# Side-chain swaps in an antibody Fv against a MerR family regulator

Target, a MerR family transcriptional regulator from Actinomycetes (possibly one domain of it): MSDGYPIGDVARRLGLSVDALRYYERAGVLPPADRDAGGRRRYAEHDVHLLEVLLHLRDTGMPLAEIATFTGLVRQDPAGVPERLALLRAHREVLTARIAALTRSLGVIDGKIADYDARLTAAAGAPGAR

Starting Fv: VH: QVQLQESGPGLVKPSETLSLTCTVSGFSISSYGWHWVRQAPGKGLEWLGVIYVKYPPLYNTPFTSRLTISVDTSKNQFSLKLSSVTAADTAVYYCAREDDDVIDHWGQGTLVTVSS VL: EIVLTQSPDFQSVTPKEKVTITCRASQSVRTNLHWYQQKPDQSPKLLIKHASELVSGIPSRFSGSGSGTDFTLTINSLEAEDAATYYCQQNLQLPYTFGQGTKLEIK

Predicted starting complex, target first:
């Protein structure tokens, strides 16, 4: 499609509001739209696909400003690839550490659940339970 | 008809905080983008920042540490605070509405003078 | 940031003549360039949006053209009320920037 997609179709595809897409464009996360002959915004497939990928980075805690840097580097391809890779590697390390911390916390919670289940079983069998 | 009206003190002392409010009538502030732009005496226009309701404001880089833009939807108003002002911050301050990517309405402007 | 440079800074013009003001961007802004008129002691007023779209209520003697880095505002058959300062403004990317302005005076 040489004309790209109107903003409403992009919003529906990505499960976002039109206002969210305009905000992402202003923040530098979504590449700027072209205008068609009627003056309407048109987003290229590769820009929509890029945003779709970048929303996964947002969902895993990458700050919006860093995602905007990522978008800016795509326009410098192939020269932008090394810096984008460095950003992804740094983000991966942060995410890996967070997963490890959450896994430890889940272990503590699981232990407490097991303990409280045992207490409830014991309390149900005892006269005058406290 | 969309109308925007700036209000606030016209004189601010150096090192203090410049505080302005823009009152919007004719449309709900929950739509559109809401900008602050200033113009030093005899100088051109300088964009300060924008707020879209429900999203963090976006600021011009030199102002990131000093500028706060906020919105009060119950009063249909948005505000500017600029801390640690100097004489260089003396300007006419405009609030403005963005509709569909373009600033299409401006307030009348208010002069703020930073002076001892 | 994208720098917009207008030319000329100042021009004294005769009524009914054609006036051309240029705006050059330091990098492409596609068609994300808008023109404003500011009369003395007044706020700016939008004239042209998206390089060439005349805003409703603006006289047809105003027109805009260009894309990318080079843009022109044209006033055909200048009228006395057109004495003002004219600014171009880009919103392709933050920060939004304005040209330094072009002041037109009559006579």
């Amino acid at each position: 499609m040489s004309d790209g997609y109107p903003i409403g179709d992009v919003a529906r595809r990505l499960g976002l509001s039109v206002d969210a897409l305009r905000y992402y464009e202003r923040a530098g996360v979504l590449p700027p739209a072209d205008r068609d002959a009627g003056g309407r915004r048109r987003y290229a497939e590769h820009d929509v696909h890029l945003l779709e990928v970048l929303l996964h980075l947002r969902d895993t805690g990458m700050p919006l400003a860093e995602i905007a840097t990522f978008t800016g580097l795509v326009r410098q391809d192939p020269a932008g690839v090394p810096e984008r890779l460095a950003l992804l590697r740094a983000h991966r390390e942060v995410l890996t550490a967070r997963i490890a911390a959450l896994t430890r916390s889940l272990g503590v919670i699981d232990g407490k659940i097991a303990d409280y289940d045992a207490r409830l079983t014991a309390a149900a069998g005892a006269p005058g339970a406290r | 008809q969309v109308q925007l009206q700036e209000s606030g003190p016209g004189l601010v002392k150096p090192s203090e905080t410049l505080s302005l409010t823009c009152t919007v009538s004719g449309f709900s502030i929950s739509s559109y983008g809401w900008h602050w732009v200033r113009q030093a005496p005899g100088k051109g226009l300088e964009w300060l920042g924008v707020i879209y309701v429900k999203y963090p404001p976006l600021y011009n880089t030199p102002f990131t540490s000093r500028l706060t833009i906020s919105v009060d939807t119950s009063k249909n108003q948005f505000s500017l605070k600029l801390s640690s002002v100097t004489a260089a911050d003396t300007a006419v301050y405009y609030c403005a509405r963005e509709d569909d990517d373009v600033i299409d309405h401006w307030g009348q402007g208010t002069l703020v003078t930073v002076s001892s | 940031e994208i720098v917009l440079t207008q030319s000329p800074d100042f021009q004294s013009v005769t009524p009914k003549e054609k006036v051309t003001i240029t705006c050059r961007a330091s990098q492409s802004v596609r068609t994300n360039l808008h023109w404003y008129q500011q009369k003395p002691d007044q706020s700016p007023k939008l004239l042209i949006k998206h390089a060439s779209e005349l805003v409703s209520g603006i006289p047809s003697r105003f027109s805009g053209s260009g894309s990318g880095t080079d843009f022109t505002l044209t006033i055909n058959s200048l009228e006395a009320e057109d004495a003002a300062t004219y600014y171009c403004q880009q919103n392709l990317q933050l920060p939004y920037t304005f040209g330094q302005g072009t002041k037109l005076e009559i006579k």

The site centred on a target helix bearing Arg22, Tyr23 and Arg26, and a neighbouring loop bearing Pro32, Asp34, Arg35 and Arg41. Binder residues are marked VH or VL, and unmarked residues belong to the target. Numbering runs sequentially along each chain. All structures and effects on binding were computed rather than measured.

Each step altered the parent, meaning the best design up to that point.

## 1. VH Leu58 and VL Leu94

Glutamine in place of VH Leu58, with valine in place of VL Leu94, ranked far worse than the starting design. VH Leu58 had rested against Tyr23, Arg26 and Ala27, and VL Leu94 against Arg26. The variant could not be placed reliably, so lost hydrophobic packing was only a plausible cause.

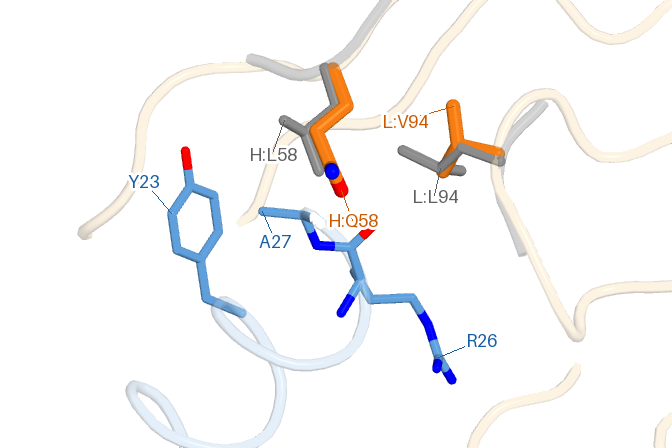
Glutamine at VH 58 and valine at VL 94, overlaid on the parent's pose, with old side chains gray, new ones orange, and target Tyr23, Arg26 and Ala27 blue. Each close-up shows one of several predicted models, with close polar atoms joined by dashes; the text counts only contacts that most of the models share.

## 2. VL Arg30

Tyrosine in place of VL Arg30 left predicted binding about the same, and the parent stayed. The arginine had formed a salt bridge with Asp34 and hydrogen bonds to the backbone of Pro32 and Ala33. In a shifted pose, the tyrosine lay against Arg35, to which VL Asn32 gained a hydrogen bond. These gains may have offset the losses, which included contacts elsewhere with Ala20, Pro32 and Arg41.

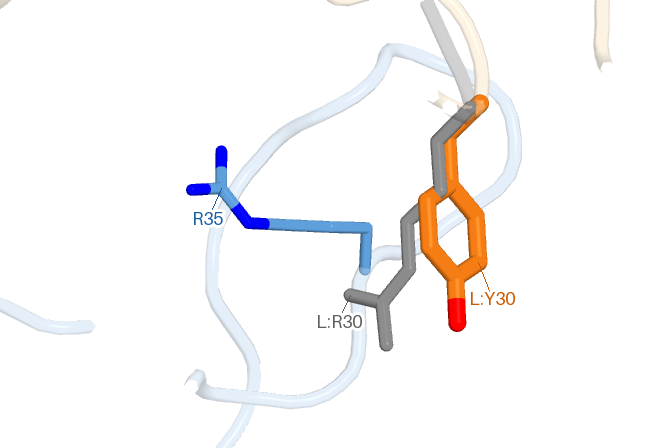
Tyrosine in place of VL Arg30 beside Arg35, with the parent overlaid on the new pose.

## 3. VH Leu58 and VH Glu98

With glutamine in place of VH Leu58 and aspartate in place of VH Glu98, the Fv was far less likely to bind, by the model. The leucine had covered part of the helix, and the glutamate had paired with Arg22 and Arg26. No dependable pose emerged. Sharing the glutamine with step 1 made that swap a suspect, but it was never tested alone.

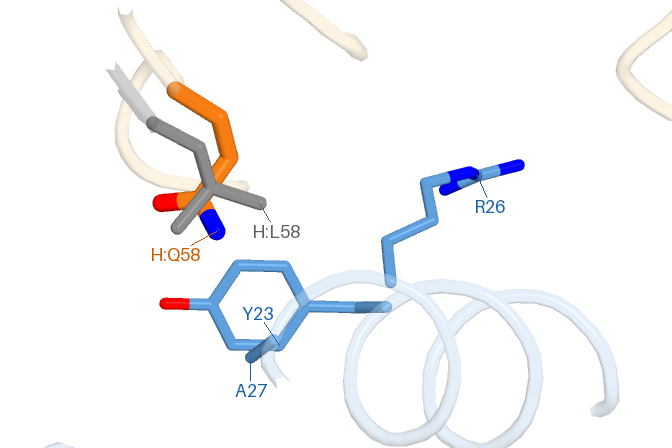
Glutamine in place of VH Leu58, with Tyr23, Arg26 and Ala27.

## 4. VL Glu53

Leucine in place of VL Glu53 was predicted to strengthen binding and was carried forward. The glutamate had made no lasting contact, whereas the leucine settled onto Gly38. Glycine leaves the backbone exposed, which probably suited a nonpolar neighbour. VL His50 also reached Gly39 and VH Asp101 gained a backbone hydrogen bond with Arg26, although VH Asp100 lost its salt bridge to Arg41.

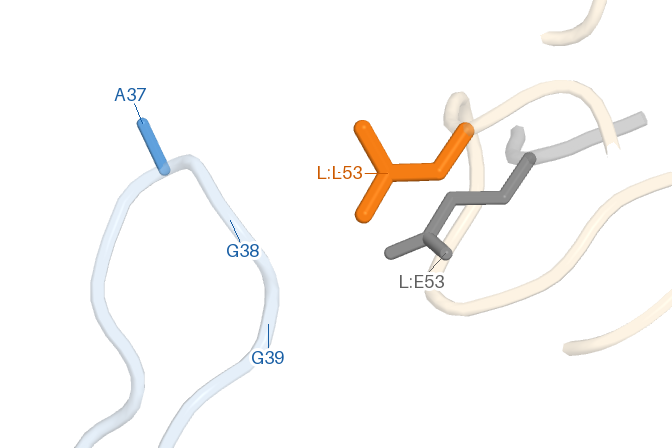
Leucine in place of VL Glu53, with Ala37, Gly38 and Gly39.

## 5. VL Leu92

Serine in place of VL Leu92 made a poorer predicted binder. The leucine had packed against Pro32, while the small, polar serine only grazed Pro32 and Arg75. VL contacts with Asp34, Gly38 and Gly39 also disappeared, and new salt bridges from VH Asp100 to Arg35 and Arg41 apparently could not compensate.

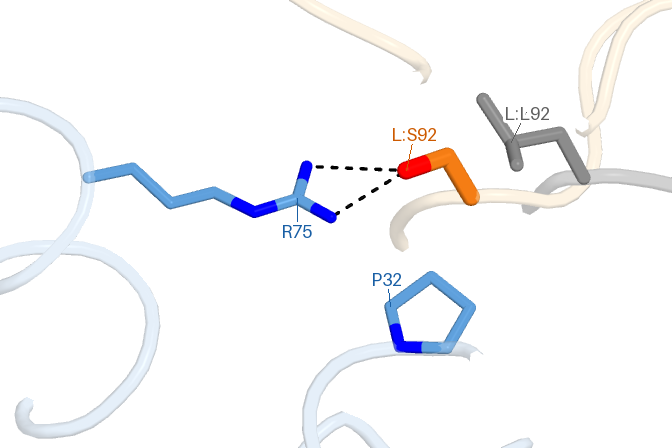
Serine in place of VL Leu92, with Pro32 and Arg75.

## 6. VH Asp100 and VL Asn91

Asparagine in place of VH Asp100, with aspartate in place of VL Asn91, ranked better and became the parent. VH 100 gave up a salt bridge with Arg22. VL 91, which had only brushed Arg26, now held it through a salt bridge and a backbone hydrogen bond. A negative charge was probably worth more beside Arg26, though neither swap was tested separately.

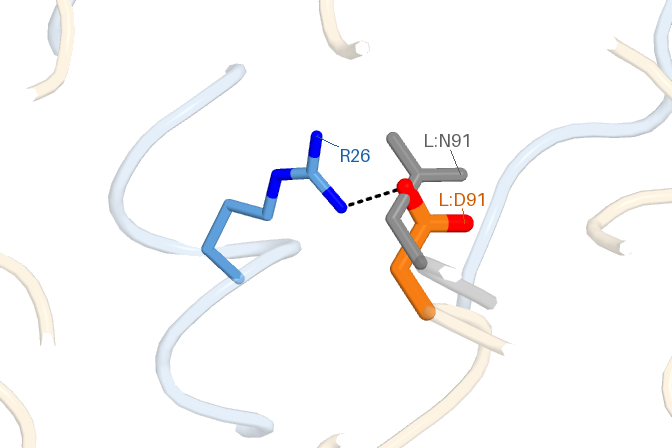
Aspartate in place of VL Asn91, with Arg26.

## 7. VL Leu94

Aspartate in place of VL Leu94 was predicted to weaken binding greatly. The leucine had made only glancing contact with Arg26, and the variant had no trustworthy pose, so the contacts did not explain the size of the loss. Evidently not every position near Arg26 welcomed an acid.

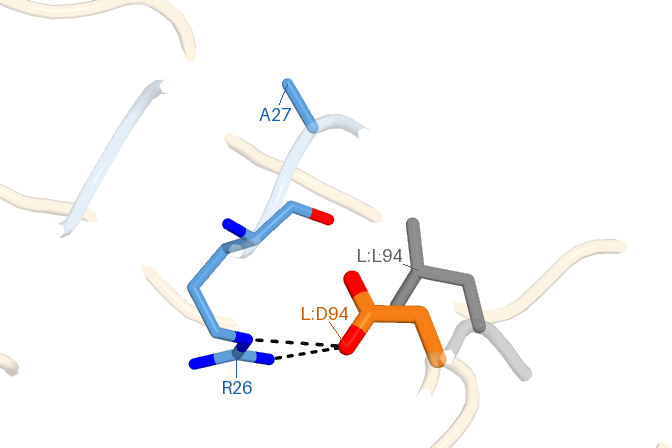
Aspartate in place of VL Leu94, with Arg26 and Ala27.

## 8. VL Arg30 and VL Asn32

Tyrosine in place of VL Arg30 and tryptophan in place of VL Asn32 gave a far poorer predicted binder. The arginine had engaged Pro32 and Asp34, and the asparagine had scarcely reached Arg35. The variant's pose was uncertain. Because the tyrosine alone had been neutral on an earlier parent, the bulky tryptophan was the likelier cause.

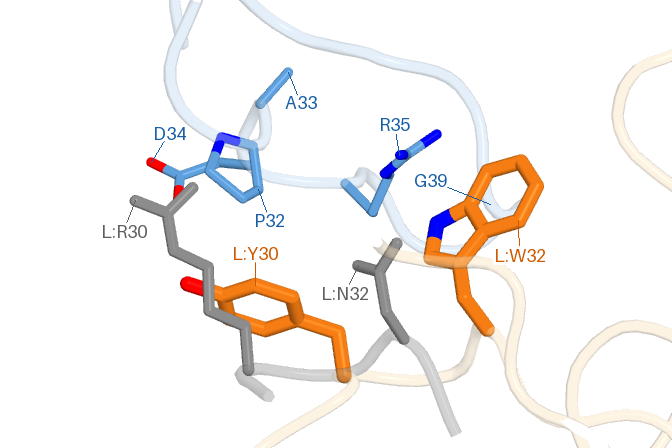
Tyrosine at VL 30 and tryptophan at VL 32, with Pro32, Asp34 and Arg35.

## 9. VL Asn32

Phenylalanine in place of VL Asn32 ranked far worse. The ring packed against Pro32 and Arg35, giving more contact than the asparagine had, but VL His50 lost its packing on Arg35. Together with step 8, this suggested that an aromatic ring here disturbed the fit around that arginine.

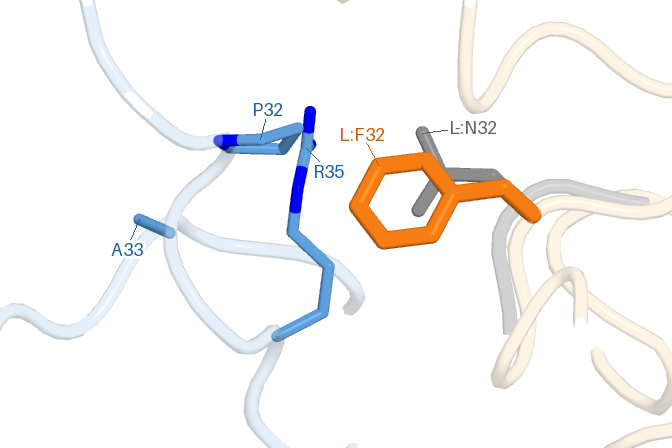
Phenylalanine in place of VL Asn32, with Pro32, Ala33 and Arg35.

## 10. VH Tyr52

With glutamate in place of VH Tyr52, the Fv was predicted to bind more weakly. The tyrosine had lain against Tyr23 and Arg26. The glutamate formed a salt bridge with Arg26, but VL Asp91 lost its own, and backbone hydrogen bonds with that arginine vanished. The swap seemed to trade one ion pair for another while sacrificing the ring.

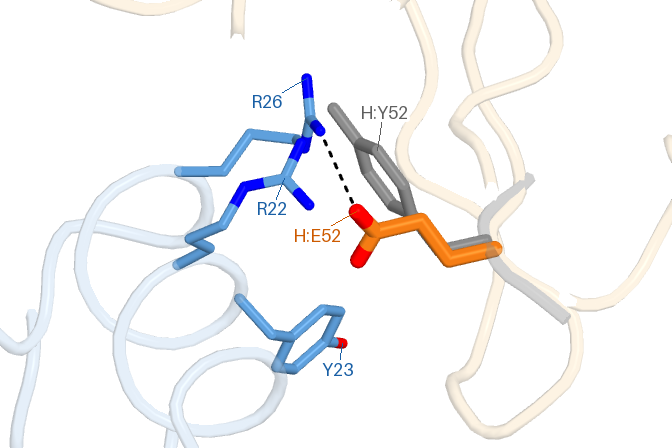
Glutamate in place of VH Tyr52, with Arg22, Tyr23 and Arg26.

## 11. VH Tyr52

Threonine in place of VH Tyr52 made binding far less likely, by the model. The short side chain lost Tyr23 and hardly reached Arg26. Backbone hydrogen bonds from VH Pro56, VH Asp101 and VL Asp91 to those residues went too, suggesting that the ring had helped seat the helix.

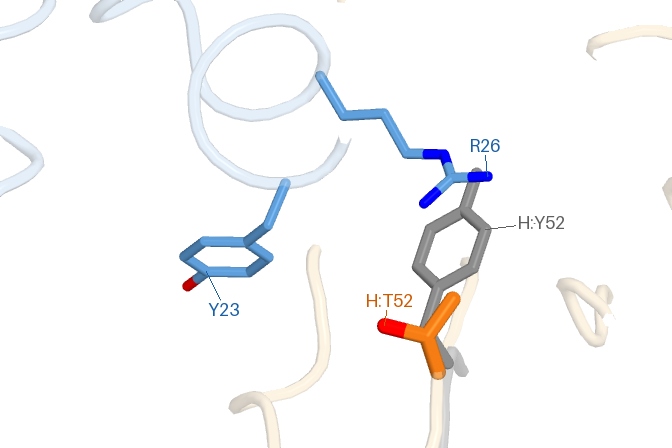
Threonine in place of VH Tyr52, with Tyr23 and Arg26.

## 12. VH Tyr52 and VH Pro56

Tryptophan in place of VH Tyr52, with tyrosine in place of VH Pro56, ranked worse. VH 52 still packed against Tyr23 and Arg26, and VH 56 kept its backbone hydrogen bond with Tyr23. VH Tyr55 lost its hydrogen bond to the Ala20 backbone, perhaps through added bulk, but neither swap could be singled out.

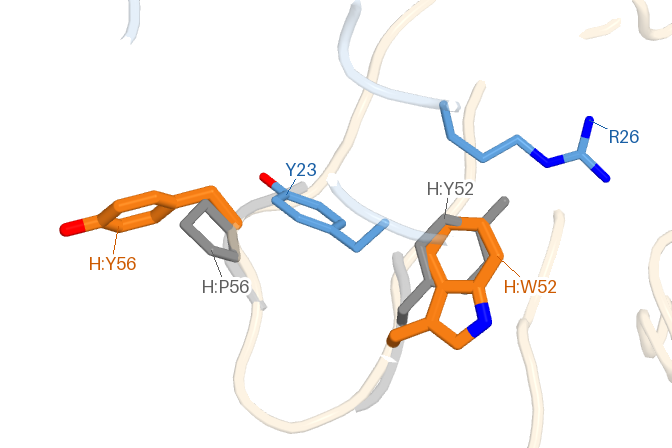
Tryptophan at VH 52 and tyrosine at VH 56, with Tyr23 and Arg26.

## 13. VH Asp101 and VL Leu53

Glutamate in place of VH Asp101 and histidine in place of VL Leu53 were together predicted to weaken binding. The aspartate had formed salt bridges with Arg22, Arg35 and Arg41. Despite its equal charge, the longer glutamate kept only the backbone hydrogen bond with Arg26. The histidine gave up Gly38 for a faint touch on Ala37. Either loss could have outweighed the new contacts from VH Asn100 to Arg22 and Arg41.

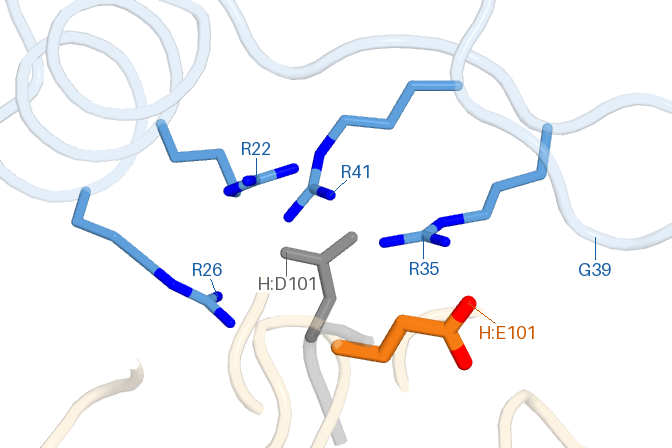
Glutamate in place of VH Asp101, with Arg22, Arg26, Arg35 and Arg41.

## 14. VL His50 and VL Gln93

With tyrosine in place of both VL His50 and VL Gln93, the Fv was predicted to bind more tightly than the parent from step 6, and both swaps were kept. VL Tyr50 preserved the packing on Arg35 and Gly39 and added a hydrogen bond to Arg35. VL Tyr93 exchanged a hydrogen bond to Arg75 for packing on Pro32 and Arg75, while VL Gln27 gained a hydrogen bond to that arginine. Tyrosine's flat ring suits both proline and arginine, so either swap could have contributed.

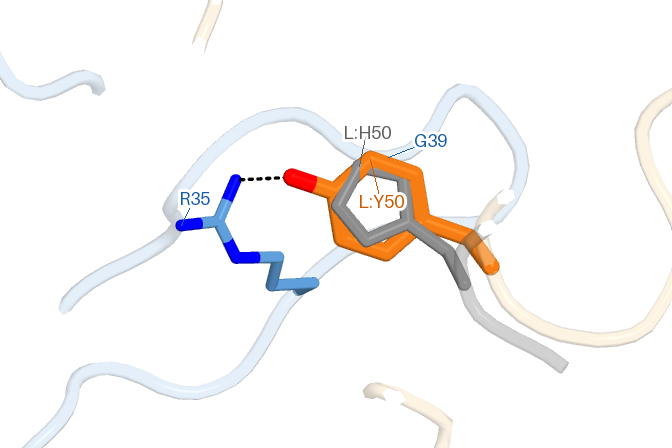
Tyrosine in place of VL His50, with Arg35 and Gly39.

## The best design

The step 14 design carried VH Asn100 and VL Tyr50, Leu53, Asp91 and Tyr93. It ranked far better than the start, and its interface was predicted with moderate confidence.

Final Fv: VH: QVQLQESGPGLVKPSETLSLTCTVSGFSISSYGWHWVRQAPGKGLEWLGVIYVKYPPLYNTPFTSRLTISVDTSKNQFSLKLSSVTAADTAVYYCAREDNDVIDHWGQGTLVTVSS VL: EIVLTQSPDFQSVTPKEKVTITCRASQSVRTNLHWYQQKPDQSPKLLIKYASLLVSGIPSRFSGSGSGTDFTLTINSLEAEDAATYYCQQDLYLPYTFGQGTKLEIK

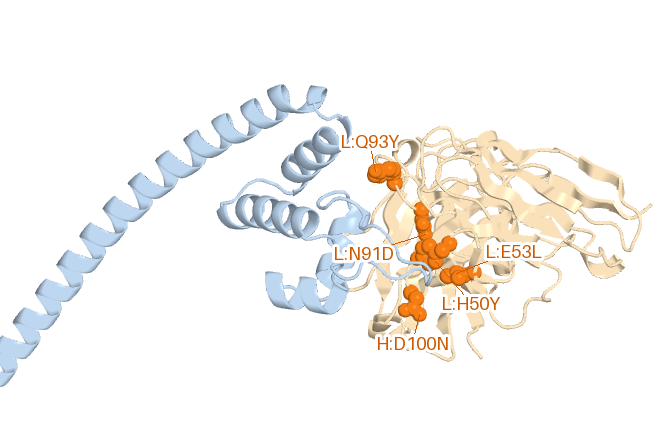
The whole final complex, with the target pale blue, the binder pale orange, and side chains that differ from the start as orange spheres.

## What the target wanted

The predictions favored precisely placed acids against the target's arginines: aspartate at VH 101 among Arg22, Arg26, Arg35 and Arg41, with VH Glu98 and VL Asp91 on Arg26. Aromatic and hydrophobic side chains covered the helix, namely VH Tyr52, Tyr55 and Leu58 and VL Tyr96. Along the loop, the favored design placed VL Leu53 on Gly38, VL Tyr50 on Arg35, and VL Leu92 and Tyr93 on Pro32.

The predictions disfavored aromatic bulk at VL 32, aspartate at VL 94, serine at VL 92 and loss of the ring at VH 52. A new contact was a poor guide on its own when neighbouring contacts were lost with it.